Mutations in a minibinder against a Paenibacillaceae leucine-rich repeat protein

The site on this leucine-rich repeat-containing protein posed a mixed chemical problem. Acidic side chains, which are costly to remove from water without a polar partner, lay beside aromatic and aliphatic ones on a helical surface and its neighbouring loops. An 84-residue minibinder had to accommodate both.

Target sequence, possibly one domain of the protein: MLGQLVNLRTLELEEVSLSNLEFLRNCPNLQRVKLKDSSIQDASALAMLESLHSLELSGCPNLGKLEELGKSASLRKITASFAQFALLKDRFDRKIDFSTITGSMTDEEDEIWYAYLKS

Starting binder sequence: SLNERNAELTQKMLEIIAPKLAIIKEKAGGSDPEYKKLHREYRALKREYVVKVVHGEDVSEVAKEVRKLLVKAIAYYAKVLAAQ

Backbone model:
Amino acid sequence: MLGQLVNLRTLELEEVSLSNLEFLRNCPNLQRVKLKDSSIQDASALAMLESLHSLELSGCPNLGKLEELGKSASLRKITASFAQFALLKDRFDRKIDFSTITGSMTDEEDEIWYAYLKS
Amino acid sequence: SLNERNAELTQKMLEIIAPKLAIIKEKAGGSDPEYKKLHREYRALKREYVVKVVHGEDVSEVAKEVRKLLVKAIAYYAKVLAAQ
Repeated sequence: MLGQLVNLRTLELEEVSLSNLEFLRNCPNLQRVKLKDSSIQDASALAMLESLHSLELSGCPNLGKLEELGKSASLRKITASFAQFALLKDRFDRKIDFSTITGSMTDEEDEIWYAYLKS
Repeated sequence: SLNERNAELTQKMLEIIAPKLAIIKEKAGGSDPEYKKLHREYRALKREYVVKVVHGEDVSEVAKEVRKLLVKAIAYYAKVLAAQ
């Protein structure tokens, strides 16, 4: 069982409510994480995954400490709502692929998003 | 390249559509059903265009759809002005 967790490259969680993601220490080789319809009080453990390349958030308006993702050296692609994009867009030392936004955006939000994509 | 030419043409068409939609909204109102339909189409196509350009993807199908939208937007723009 533990050997299978160490080998996980992808993790999808749907409809969970968790206080934290500290169990990810058992999955150090994760490359892609998808959270759907979930609530997590402290999501900062995602930033500690050394191989995490892609993060997809759908229906997750209540992810605490998400701003800590800026500490990740490995993240390159994030799918998120506009609110989460706005929170995260200036927190990385590199450009992140935010080319997919979940949910709706206003005309003004579109322009902020376009400016980031074009930078 | 052909894709770069298509992207340049698409950008120019989007730049023509946007001010026409603004005038349509001003004259017909933001609740006008045809304005709302054209505006939704414009936003969807512009989003797809921008994403494809930044990814270096083929924009030929988006260009075709933007051209169709341009024709519709110009036609309705003329109708709205004539009703003034």

All structures and binding changes were computed, and none was measured in the laboratory.

The starting binder met the target through its second helix. Binder residues H39, R43, K46 and R47 faced the acidic target residues D107, D110 and E111. Further along, binder V50, V51 and V54 lay against a patch that included target W113, Y114 and L117, and binder H55 reached target S99. Each design below was made from, and compared with, the best design so far.

1. Checked in silico, Q11->E looked neutral for binding. Position 11, in the binder's first helix, had no persistent contact with the target as either glutamine or glutamate, so the new negative charge presumably lay too far away to matter. The mutation was not retained.

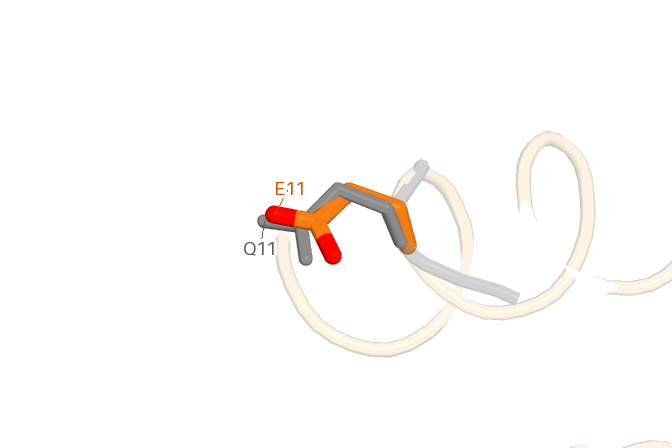
Binder mutation Q11->E, with no target residue near enough to draw; close-ups show the old side chain in gray, the new one in orange and target residues in blue. Here and below, any dashes link polar atoms that lie close in one sampled model; only those that persist from model to model count as bonds in the text.

2. The predicted binding call for R43->H was a loss. In the second helix, the arginine had formed salt bridges with target D107 and D110 and hydrogen bonds to the backbone of target M105 and T106. The histidine variant could not be placed reliably on the target. A short, rigid ring may have been unable to present a hydrogen-bond donor where this loop needed one, and the mutation was discarded.

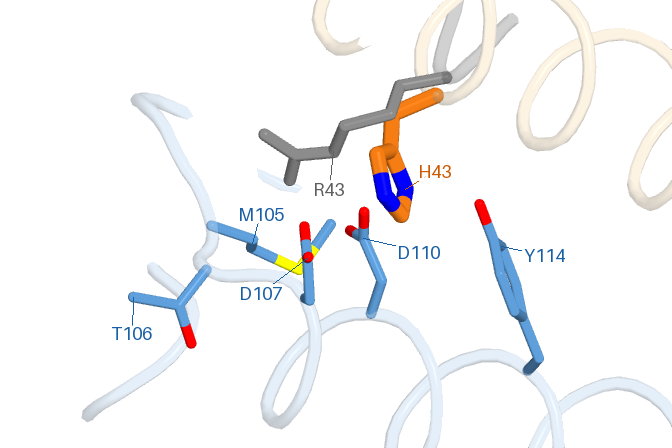
Binder mutation R43->H with target M105, T106, D107, D110 and Y114.

3. With R47->I + V51->A, predicted binding went down. Binder R47 had paired with target D110 while lying against W113 and Y114, and binder V51 had touched target S99 and W113. Isoleucine removed the charge and alanine reduced the nonpolar surface, so either could have loosened the fit around W113. The modelled complex was uncertain, and neither mutation was kept.

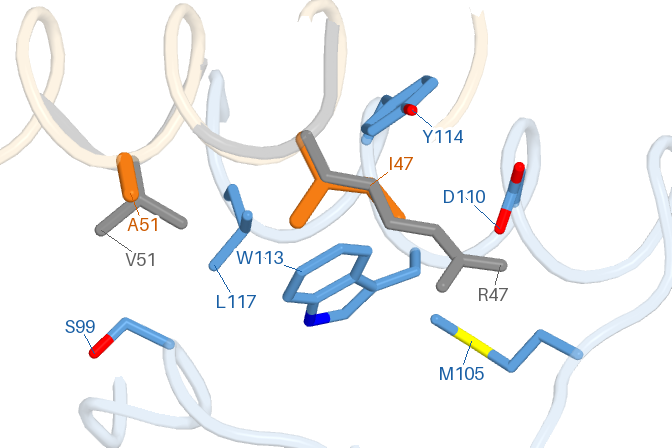
Binder mutations R47->I + V51->A, laid onto the earlier design's pose, with target S99, M105, D110, W113, Y114 and L117.

4. Within the binder, R47->V decreased the predicted affinity for the target. No dependable binding mode emerged, showing that a change at this position alone could unsettle the model. Arginine offered a long chain to lie along target W113 and Y114 and a charged tip for D110. Valine, although hydrophobic, probably lacked the reach for the former and had no charge for the latter. R47 stayed.

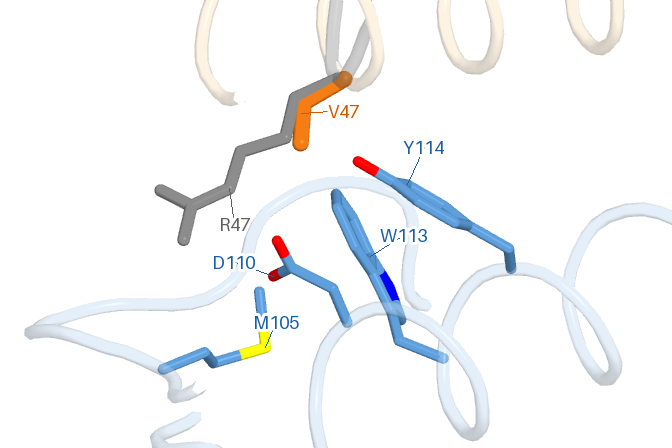
Binder mutation R47->V, laid onto the earlier design's pose, with target M105, D110, W113 and Y114.

5. Introducing V50->W into the binder lowered its predicted affinity. The valine had nestled against target Y114, L117 and K118, whereas the tryptophan variant had no well-defined position on the target. The much larger indole probably did not fit a space suited to a compact side chain, and the valine was retained.

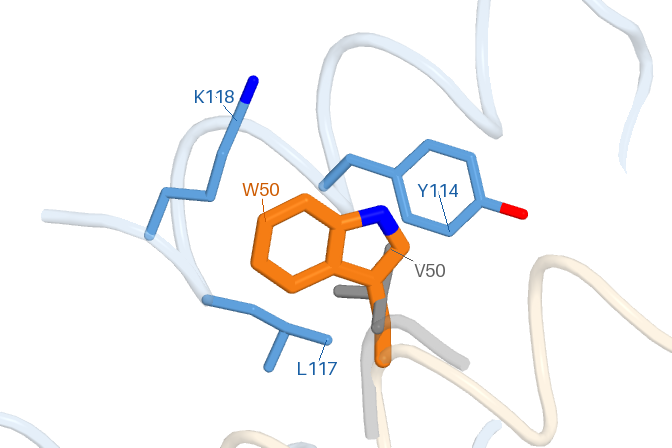
Binder mutation V50->W with target Y114, L117 and K118.

6. Checked in silico, I24->V + H55->K looked like an improvement in binding. Binder H55, at the end of the interface, had hydrogen-bonded to target S99. Lysine preserved that bond and added a salt bridge to target D97, while binder V54 gained contact with target K118. Position 24, in the first helix, stayed clear of the target. The longer, positively charged lysine was the likelier cause, but the mutations were not tested separately. Both were carried forward in the new best design so far.

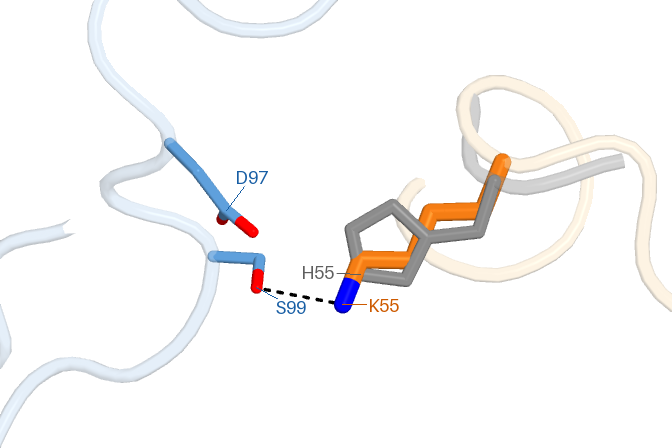
Binder mutation H55->K with target D97 and S99.

7. The predicted binding call for Q11->E, now on the updated binder, was essentially no change. Neither side chain engaged the target. A backbone hydrogen bond from binder R47 to target Y114, present in the best design so far, disappeared without evident cost. The glutamate was again left out.

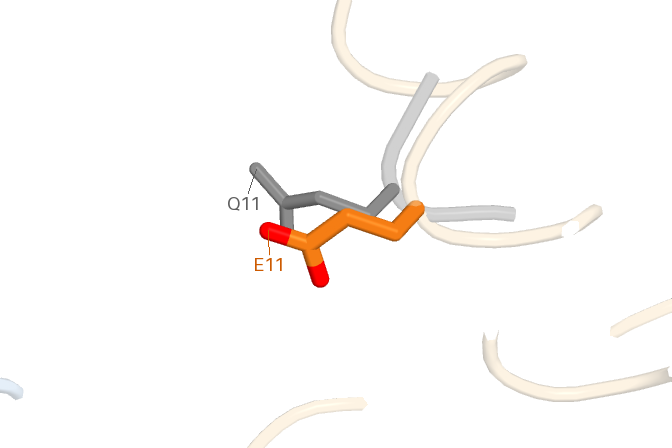
Binder mutation Q11->E, with no target residue within drawing range.

8. With V50->D, predicted binding fell steeply. The valine's nonpolar contacts with target Y114, L117 and K118 gave way to an unreliable model of the complex. Aspartate is close to valine in size, but burying a carboxylate against this patch would carry a desolvation cost that nearby K118 apparently could not repay. The mutation was dropped.

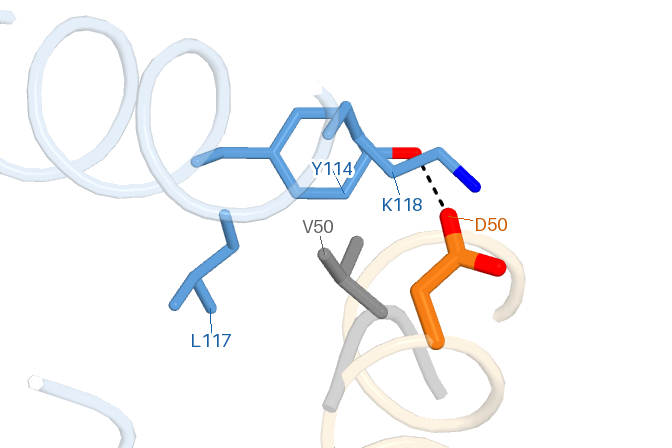
Binder mutation V50->D with target Y114, L117 and K118.

9. Within the binder, I23->V did not appreciably alter the predicted affinity. This first-helix position made no lasting contact with the target before or after the mutation. Removing a methyl group away from the interface was evidently tolerated, but it brought no advantage and was not adopted.

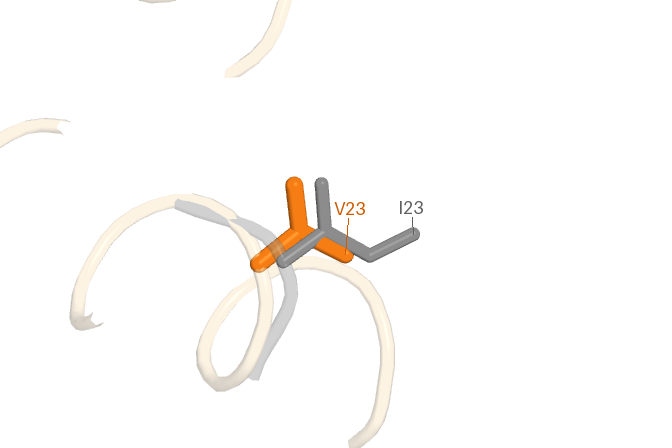
Binder mutation I23->V, with no target residue close enough to show.

10. Introducing R47->N + V51->I sharply lowered the predicted affinity. Binder R47 had supplied the salt bridge to target D110, packing against W113 and Y114, and a backbone hydrogen bond to Y114, while binder V51 had rested on target S99 and W113. The variant's placement was left in doubt. Short, neutral asparagine probably shared the shortcomings of valine at position 47, although crowding by isoleucine at 51 could also have contributed. Both mutations were rejected.

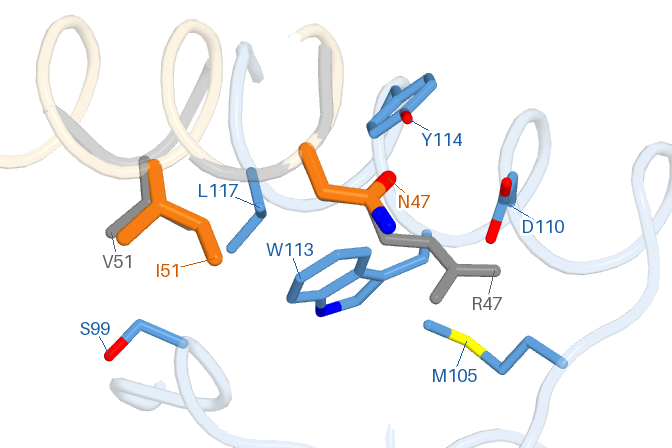
Binder mutations R47->N + V51->I, laid onto the earlier design's pose, with target S99, M105, D110, W113, Y114 and L117.

11. Checked in silico, V50->L looked like a major setback for binding. Leucine preserved the nonpolar character that had suited target Y114, L117 and K118, yet it yielded no trustworthy complex. It is longer than valine and branches further from the backbone. Taken with the tryptophan and aspartate results, this suggested that the position needed a side chain that was both compact and nonpolar. V50 remained.

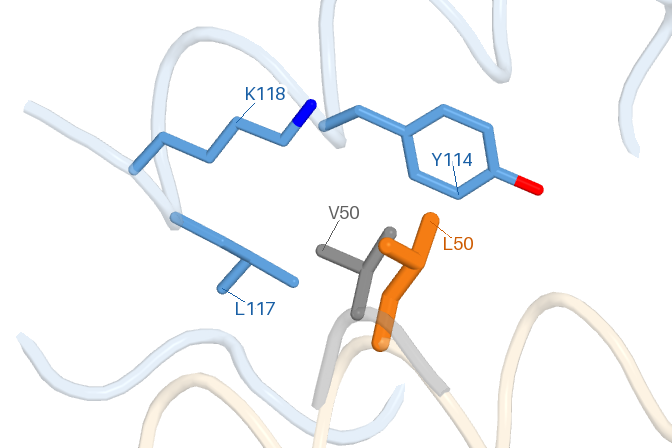
Binder mutation V50->L with target Y114, L117 and K118.

12. The predicted binding call for I74->E was a gain. Position 74 lay in the binder's third helix, and neither isoleucine nor glutamate made sustained contact with the target, so the contacts did not explain the result. An indirect effect on the binder's helical bundle was possible but not demonstrated. This variant became the best design so far.

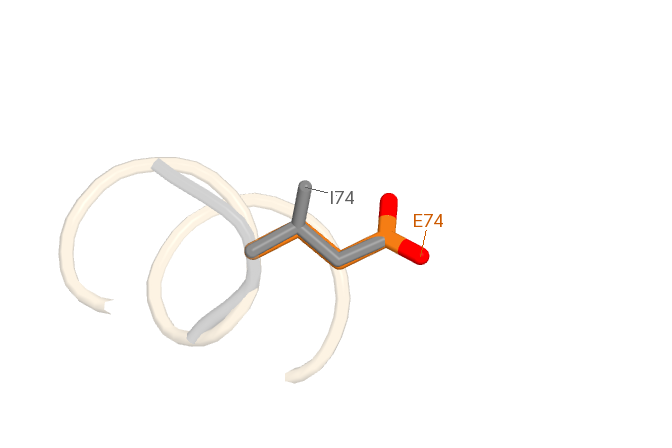
Binder mutation I74->E, with no target residue near enough to appear.

13. With K46->R + V51->A, predicted binding dropped substantially. Binder K46 had formed a salt bridge with target E111 and leaned on Y114, and binder V51 had packed against target W113. The variant lacked a credible binding mode. Arginine conserved the charge but brought a broader head group, while alanine offered the tryptophan less surface. Either might have been responsible, and neither was carried forward.

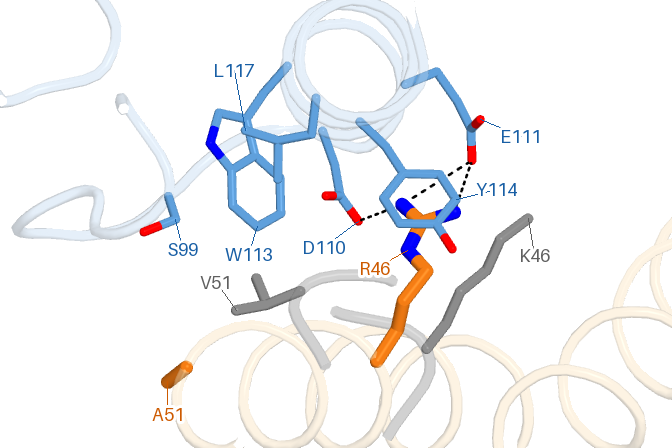
Binder mutations K46->R + V51->A with target S99, D110, E111, W113, Y114 and L117.

14. Within the binder, R43->Q greatly increased the predicted affinity. The arginine had formed salt bridges with target D107 and D110, packed against T106 and D107, and hydrogen-bonded to the backbone of M105 and T106. Glutamine made only hydrogen bonds, to the M105 backbone and to D107, so a more extensive set of contacts had not meant a better design. Its flexible amide may have met the loop more comfortably than either the long arginine or the rigid histidine, perhaps also leaving more room for binder R47. The variant became the best design so far.

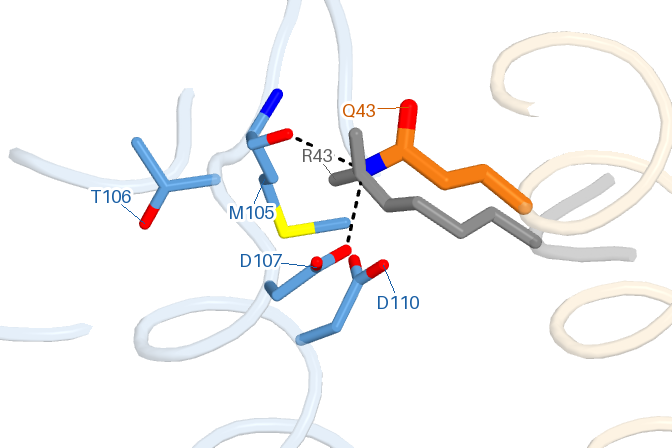
Binder mutation R43->Q with target M105, T106, D107 and D110.

15. Introducing E48->A into the binder left its predicted affinity about the same. Although position 48 was in the second helix and adjacent to R47, neither glutamate nor alanine held a contact with the target. Successive residues point in different directions around a helix, which probably explained their different sensitivity. The mutation was not kept.

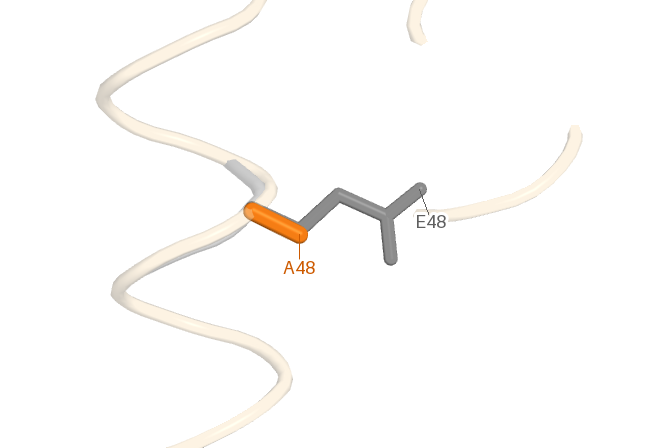
Binder mutation E48->A, with no target residue close enough to draw.

16. Checked in silico, Q43->R + V62->I looked like a large loss of binding. The restored arginine regained its salt bridges to target D107 and D110 and its hydrogen bonds to the M105 and T106 backbone, but binder R47 lost its own hydrogen bond to the M105 backbone. Position 62, in the third helix, remained off the interface. Competition between the arginines for the same loop would fit both this result and design 14, although a contribution from V62->I could not be excluded. Neither mutation was retained.

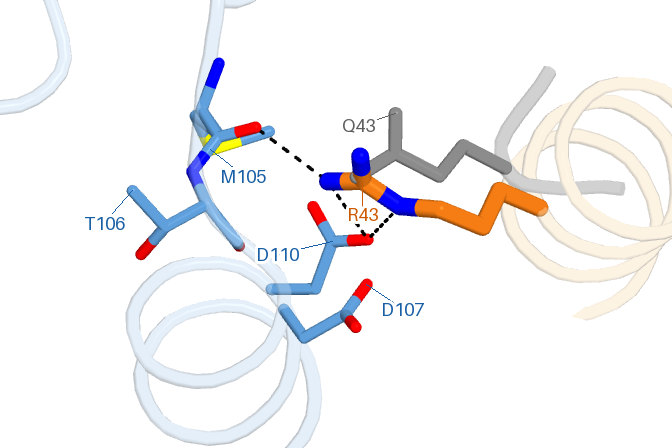
Binder mutation Q43->R with target M105, T106, D107 and D110.

Design 14 was the best overall. It carried I24->V + R43->Q + H55->K + I74->E, had a confidently modelled interface, and was predicted to bind far better than the starting design.

Final binder sequence: SLNERNAELTQKMLEIIAPKLAIVKEKAGGSDPEYKKLHREYQALKREYVVKVVKGEDVSEVAKEVRKLLVKAEAYYAKVLAAQ

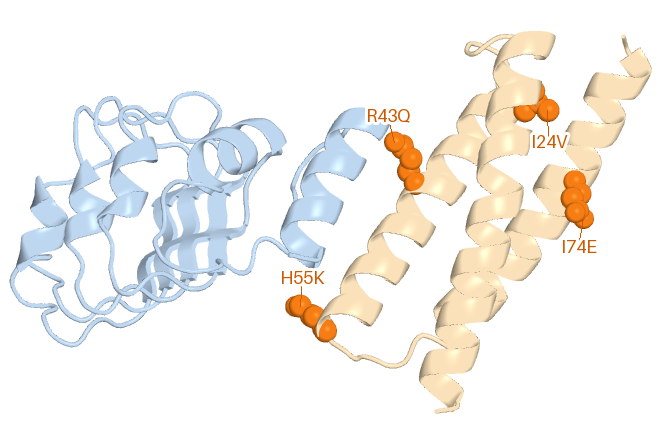
The whole final complex, with the target in pale blue, the binder in pale orange and side chains that differ from the start as orange spheres.

The predictions favored a single binder helix with polar residues facing the target's carboxylates and compact nonpolar residues on the adjoining patch. At binder position 43 they preferred glutamine, hydrogen-bonded to target D107 and the M105 backbone, over arginine or histidine. At position 47 they favored arginine, which paired with target D110, bonded to the M105 backbone and lay against W113 and Y114. Lysine at 55 reached target D97 and S99, though its predicted benefit was seen only together with I24->V. Binder H39 and K46 supplied partners for target D107 and E111, respectively, but neither was varied alone.

On the nonpolar patch, the predictions favored valine at binder position 50, against target Y114, L117 and K118. Binder V51 and V54 extended this packing over target W113 and L117, although V51 was changed only in combinations and V54 was never changed. Away from the interface, glutamate at 74 was favored for reasons the contacts did not reveal. The changes to avoid, according to the predictions, were added bulk or negative charge at 50, shorter uncharged side chains at 47, and an arginine at 43 chosen simply for its salt bridges.